Q: The target is the regulatory protein RecX from Desulfobacterales.

Target sequence: MVAATGDARKCLDSALRLLGGRDHGCAELSQKLKRRGFAPPDISQAITECRRLGYLDDRRFCSRFMVQKRRKGYGPLRIAQMLRSKGVSADLVDEAIASNEEAQIEDCRRALVGKVNRDSNARASELKLYRFLLQRGFAPSIVRQVLKASMQGM

Starting minibinder sequence: GESEEEKMDKLPEDSPERLAFFIVANYEYLSERAKSEEELEEIKKEYKALAEDIDEEDLRSLIEYLEGKNEFVAALFKEQLKKIEKKQ

Folding the sequences together gives this model.
Amino acid sequence: MVAATGDARKCLDSALRLLGGRDHGCAELSQKLKRRGFAPPDISQAITECRRLGYLDDRRFCSRFMVQKRRKGYGPLRIAQMLRSKGVSADLVDEAIASNEEAQIEDCRRALVGKVNRDSNARASELKLYRFLLQRGFAPSIVRQVLKASMQGM
Amino acid sequence: GESEEEKMDKLPEDSPERLAFFIVANYEYLSERAKSEEELEEIKKEYKALAEDIDEEDLRSLIEYLEGKNEFVAALFKEQLKKIEKKQ
């Protein structure tokens, strides 16, 4: 006996409740609906309707995600990894994290200052700071410029 | 499941395994999206410069985790280690 998996109305209602809590990308919402037991056709239909109504917009989701993660001191490479793990397309990820070199340097400097303030050791090794900034998702050239500038001013 | 990124976030911030993972992940992201041979060459130079800024002890610990993950990055760090050893 086939289970009652064709309930498109219940799938849409579930999607709307999830979106009422916070913004989502399409792939993330689809995965949540799948975990709740909805069938692929019902999920596809719910996603399509949420997009039509303006409740799902991957570009908006990426833009908001980027702002939030930059505020927490993450660089573009780490943010790209997070977005890709959520199933966002490569093209949208590349668009969302695009920034000029000056913006990346400023973001990296802010992350460095935050790290130095939390770490009361005035003689933190260069590798320790490299490790922190690389893991935050800043490119090596950006990290190197920021660290050299910081050491000259200290 | 748990992503590799999530597993690495559970390791201490000073873990060489964690650092090696993100070095490789960042290199692969940048190199896959290079739009020209010139751009790819600049990325490779950036990672060669990174290896040159790392001392002997840290190179040894990182190489153990780089091997099998990305052969180009591992080779850069090994080459730098050999240069340091020849100076001694």

A: All the structures and binding effects discussed here come from computation, not measurement.

Q: What does L50I do in the binder's third helix?

A: It is predicted to bind worse than the starting design. Leucine rests against target Y130, L134 and P140, while isoleucine reaches only L134 and P140. Branching closer to the backbone probably suits this hydrophobic patch less well, and L50 stays.

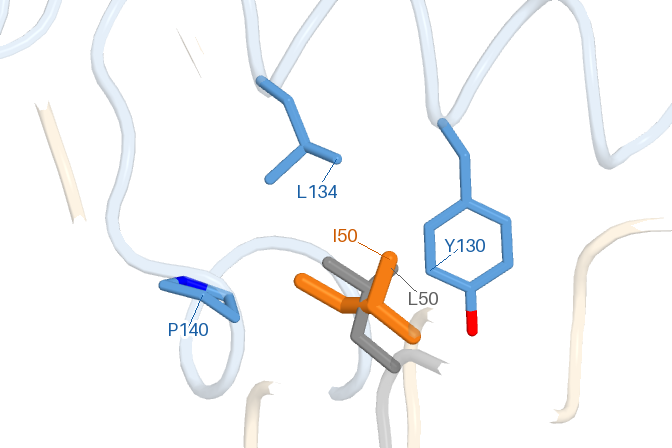
L50I is shown with the old side chain in gray, the new one in orange and target Y130, L134 and P140 in blue. Here and below, any dashes link polar atoms that lie close in one sampled model; only those that persist from model to model count as bonds in the text.

Q: What about Y29R, in the second helix?

A: By the model, this variant is far less likely to bind. Tyrosine lies against target L77, A80 and I97 and hydrogen-bonds to target D94. Arginine has no reliable predicted placement. It could in principle pair with the aspartate, but a flexible, charged chain is probably a poor substitute for a ring on this nonpolar surface.

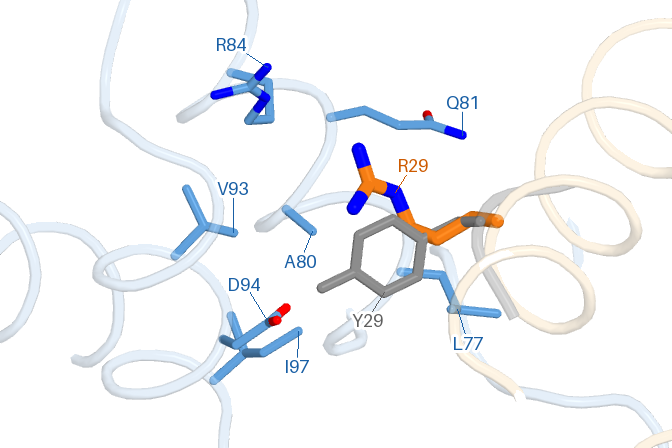
Y29R is shown with target L77, A80, D94 and I97.

Q: How does E5M fare in the first helix?

A: It is predicted to bind about as well as the parent sequence, so E5 stays. Glutamate only grazes target R78, Q81 and M82, whereas methionine settles against the latter two. The added packing brings no evident benefit.

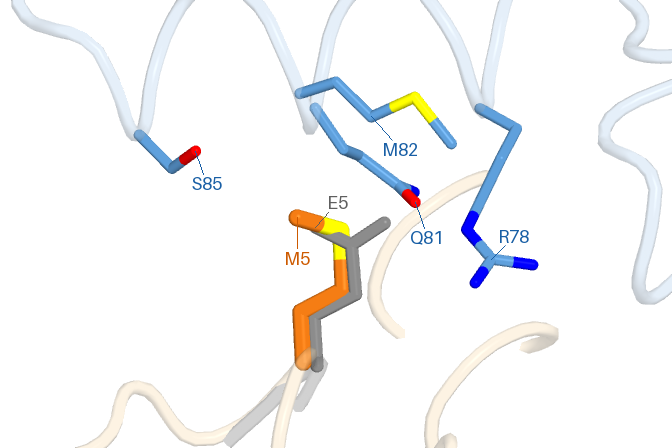
E5M appears beside target R78, Q81, M82 and S85.

Q: And L19F, in the second helix?

A: This variant is predicted to bind better and becomes the parent sequence. Phenylalanine keeps leucine's contacts with target R131 and Q135, reaches target L134, and adds a hydrogen bond from its backbone to Q135. Elsewhere, binder E5 gains contact with target M82, and binder R18 loses its hydrogen bond to Q135. The larger ring plausibly covers this stretch of target helix more fully.

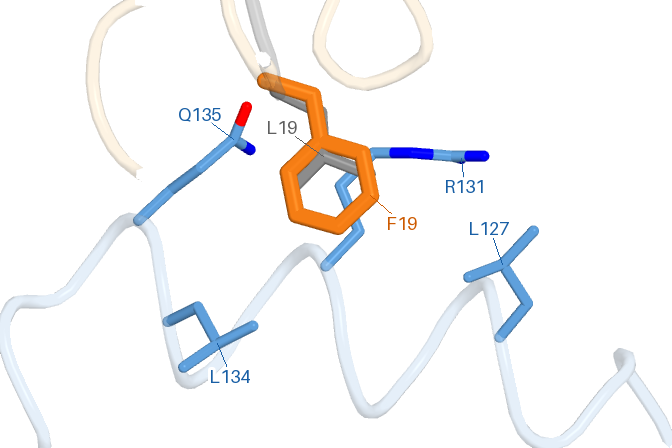
L19F is shown with target L127, R131, L134 and Q135.

Q: What happens with L30V, farther along that helix?

A: It is level with the parent sequence by the score and is not kept. Valine, like leucine, touches target L77, so the smaller hydrophobic side chain seems sufficient. Other contacts shift both ways: binder I23 meets target L134, for example, while binder E5 loses its packing against target Q81 and M82.

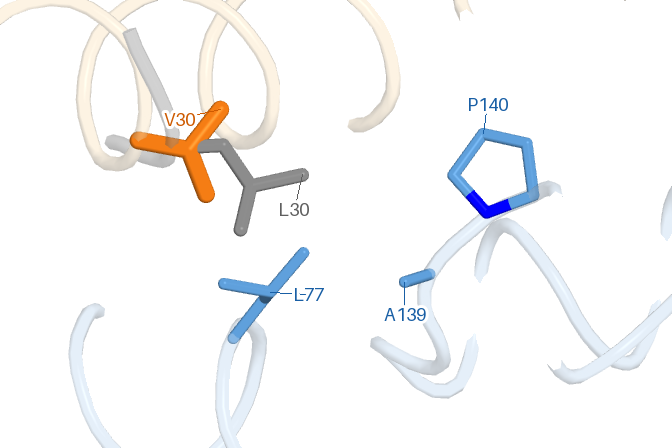
L30V appears with target L77, A139 and P140.

Q: What does A25L do in the same helix?

A: It is predicted to bind much worse. Alanine just brushes target Q81, and leucine makes fuller contact with it. However, binder F22 loses its own contact with Q81, and binder E5 loses target M82. The extra bulk may displace more useful packing.

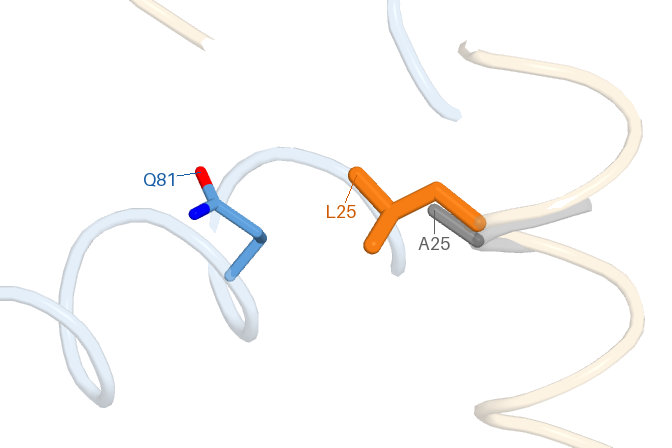
A25L is shown next to target Q81.

Q: And F22M, one turn earlier?

A: That variant is far inferior by the score. Methionine touches the same target residues as phenylalanine: R78, Q81 and Q135. Yet the hydrogen bonds from binder F19 to target Q135 and from binder N26 to the backbone of target L134 disappear. The broad, rigid ring may hold the helix in a position that a flexible chain cannot.

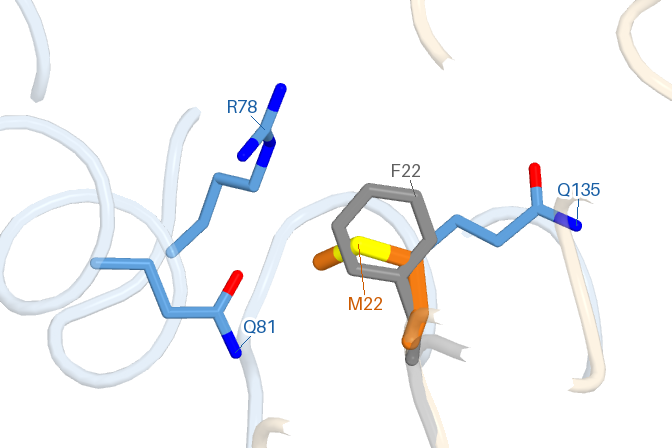
F22M appears among target R78, Q81 and Q135.

Q: How about E13Q, in the loop between the first two helices?

A: The model makes it much less likely to bind. Glutamate forms a salt bridge with target K115, which neutral glutamine reduces to a hydrogen bond. The residue's backbone bond to target Q135 survives, though that of binder F19 is lost. Since the two side chains are so similar in shape, the negative charge is probably what matters.

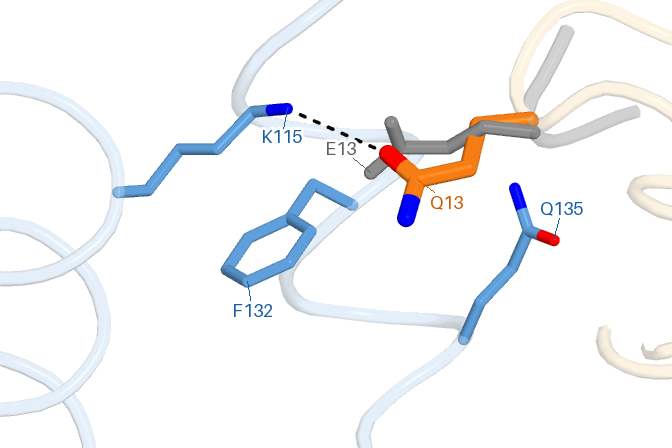
E13Q is shown with target K115, F132 and Q135.

Q: What comes of R18L, in the second helix?

A: It is predicted to bind far worse. Arginine contacts target Q135 and sits near the like charge of target R78. Leucine keeps the contact and removes that apparent repulsion, but binder D9 loses its salt bridge to R78, and binder E5 no longer rests on target Q81 and M82. R18 may help organize this charged neighborhood.

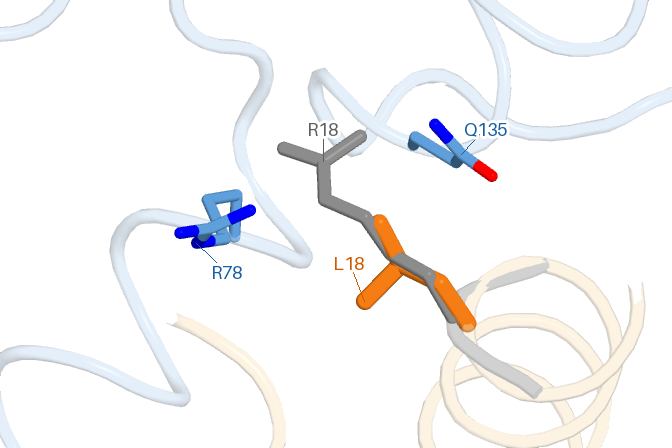
R18L appears beside target R78 and Q135.

Q: What does D53E do in the third helix?

A: It is superior by the score and joins L19F in the parent sequence. Aspartate has a hydrogen bond to target Y130 and a salt bridge to target R144. Glutamate gives up both, still leans on Y130, and comes near the negative charge of target E126. Meanwhile, binder E46 takes over the bridge to R144. That new pairing may help, but the contacts do not clearly explain the gain.

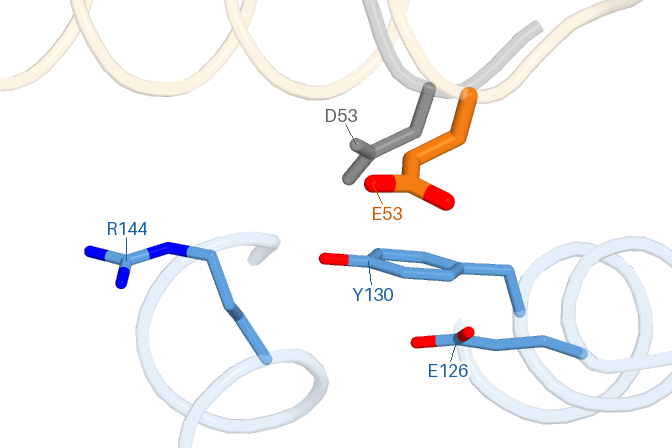
D53E is shown with target E126, Y130 and R144.

Q: And I54L, in the adjoining loop?

A: By the model, it is about as likely to bind as the parent sequence, which keeps I54. Either side chain only skims target L127, so the difference in shape probably counts for little.

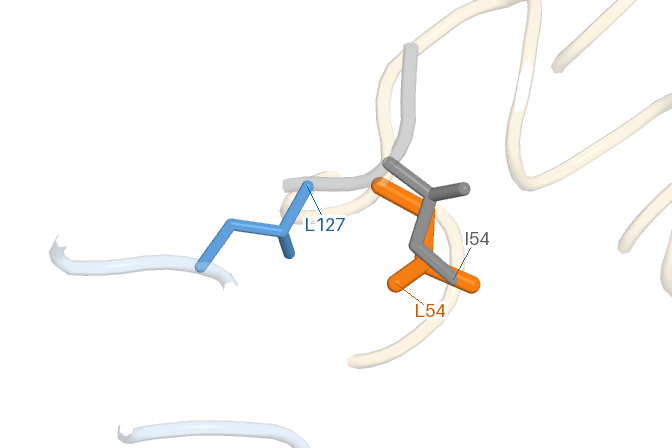
I54L appears near target L127.

Q: What happens with F19D, back in the second helix?

A: This variant is predicted to bind much worse. Phenylalanine lies across target R131, L134 and Q135, while aspartate cannot be placed with any certainty. A short, charged side chain presumably cannot cover that surface, even with an arginine nearby. The order of phenylalanine, then leucine, then aspartate suggests a preference for hydrophobic bulk.

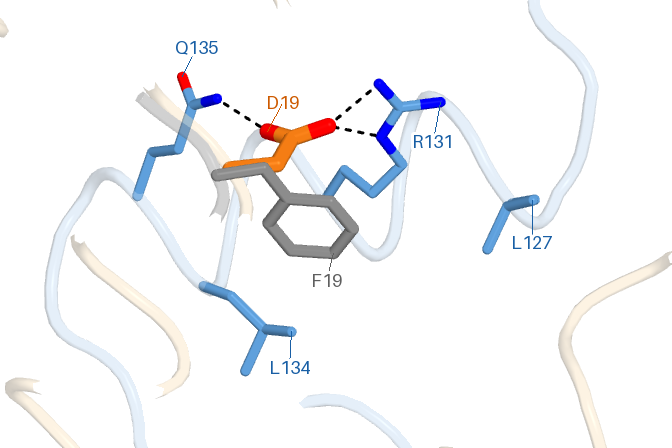
F19D is shown with target L127, R131, L134 and Q135.

Q: What about G1F, at the binder's N terminus?

A: Predicted binding is essentially unchanged, and G1 stays. Neither residue makes lasting contact with the target, so the ring apparently has nothing to settle against.

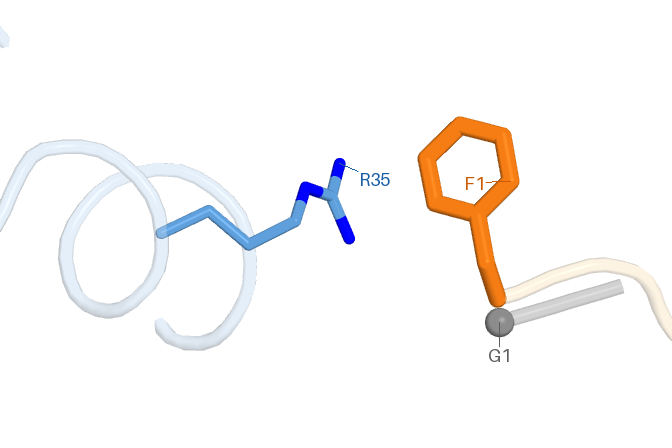
G1F appears with target R35.

Q: How does D9E fare in the first helix?

A: By the score, it is far inferior. Both acids form a salt bridge with target R78. The variant even gains a hydrogen bond from binder R18 to target Q135 and a bridge from binder D58 to target R131, so the contacts do not explain the drop. The shorter side chain may simply have the more suitable reach.

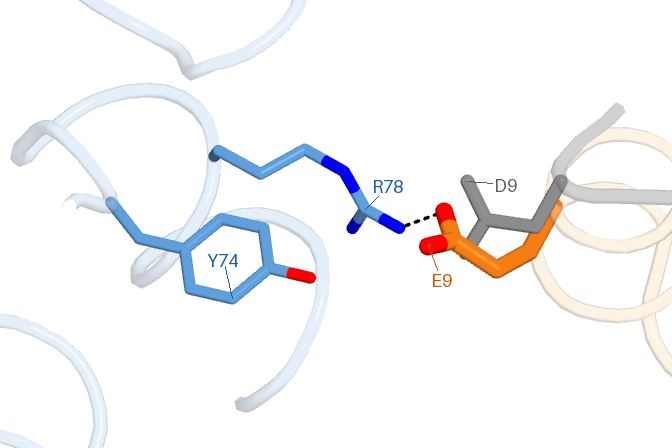
D9E is shown beside target Y74 and R78.

Q: And N26M, in the middle of the second helix?

A: It is much less likely to bind, by the model. Asparagine touches target L77 and hydrogen-bonds to the backbone of target L134. Methionine keeps only the L77 contact, and binder R18, F19 and F22 each lose an interaction with target Q135. The small amide may help seat this part of the helix.

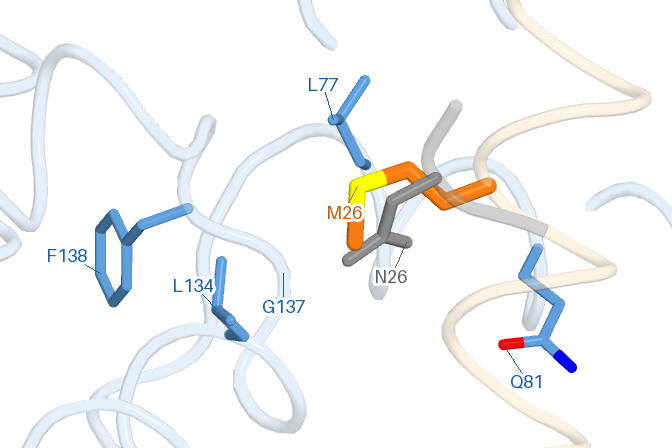
N26M appears with target L77, Q81, L134, G137 and F138.

Q: What does F22H do?

A: It is predicted to bind far worse. Histidine still lies against target R78 and Q135, but a hydrogen bond replaces the packing against target Q81. Together with F22M, this suggests that the site favors a large nonpolar ring, which neither a smaller polar ring nor a flexible hydrophobic chain replaces.

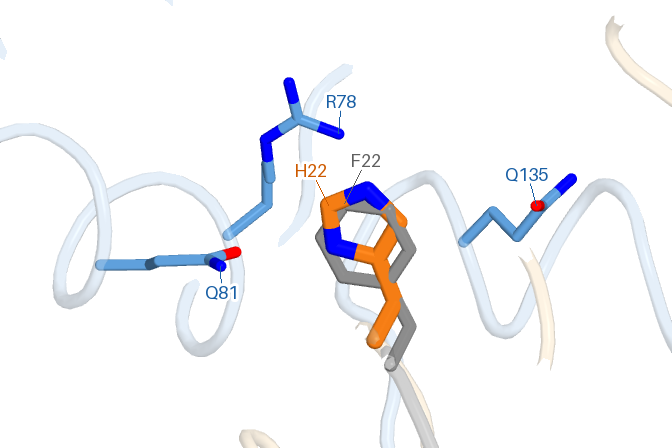
F22H is shown among target R78, Q81 and Q135.

Q: How about L30I?

A: This mutation leaves the design far inferior by the score. Leucine touches target L77, whereas isoleucine has no stable contact with the target. Valine also branches near the backbone, yet it keeps the contact and is tolerated, albeit in the parent sequence before D53E. Losing L77 is therefore a likelier cause than branching alone.

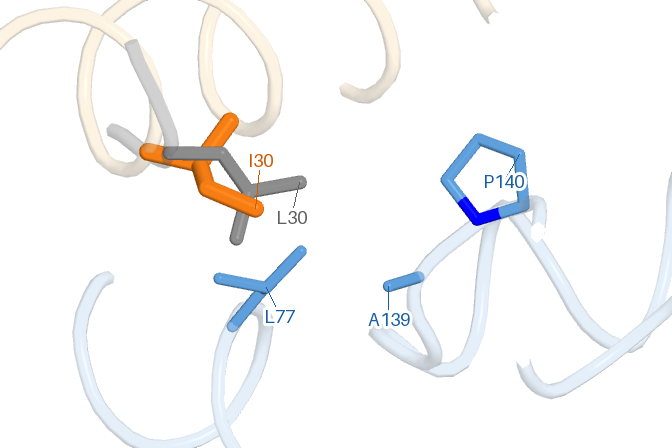
L30I appears with target L77, A139 and P140.

Q: What happens with N26Q?

A: It is predicted to bind much worse. Glutamine preserves both the contact with target L77 and the hydrogen bond to the backbone of target L134. As with N26M, though, binder R18 and F22 stop packing against target Q135. The bond alone is evidently not enough, and a longer side chain may nudge its neighbors out of place.

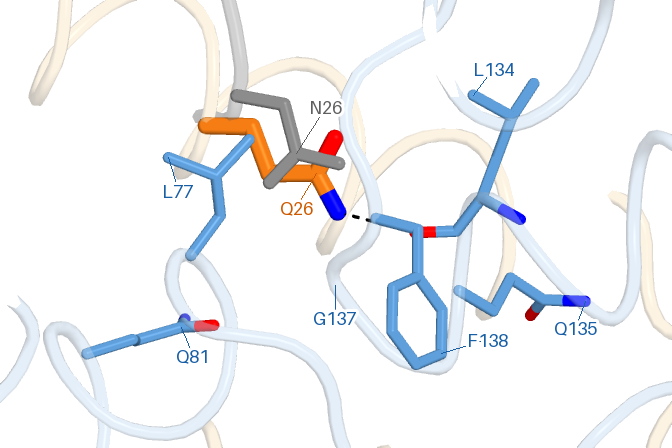
N26Q is shown with target L77, Q81, L134 and Q135.

Q: Which design comes out best overall?

A: The one carrying L19F/D53E. It is predicted to bind far better than the starting design, and its interface is modelled with confidence.

Final sequence: GESEEEKMDKLPEDSPERFAFFIVANYEYLSERAKSEEELEEIKKEYKALAEEIDEEDLRSLIEYLEGKNEFVAALFKEQLKKIEKKQ

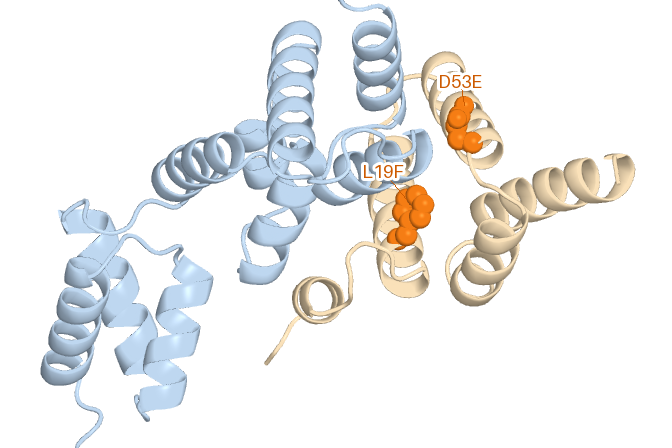
The final complex is shown with the target in pale blue, the binder in pale orange and the L19F/D53E side chains as orange spheres.

Q: What does this target want from a binder?

A: The predictions favor an interface built around the binder's second helix. Phenylalanines at 19 and 22 cover the surface around target Q135, and a short asparagine at 26 bonds to the backbone of target L134. Binder Y29 lies on the target's L77, A80 and I97 patch while bonding to its D94, and leucine or valine at 30 keeps contact with target L77.

Around that core, they favor binder D9 paired with target R78, binder E13 paired with target K115, and arginine at 18. In the third helix, leucine at 50 and glutamate at 53 both rest against target Y130. The mutations tried at binder positions 1, 5 and 54 make little difference.

The predictions argue against aspartate at binder position 19, arginine at 29, isoleucine at 30 or 50, bulk at 25, loss of the phenyl ring at 22, loss of charge at 13 or 18, and longer side chains at 9 or 26. Even a conservative mutation that keeps its own contacts can be costly in the model, so each is best judged along with what happens to its neighbors.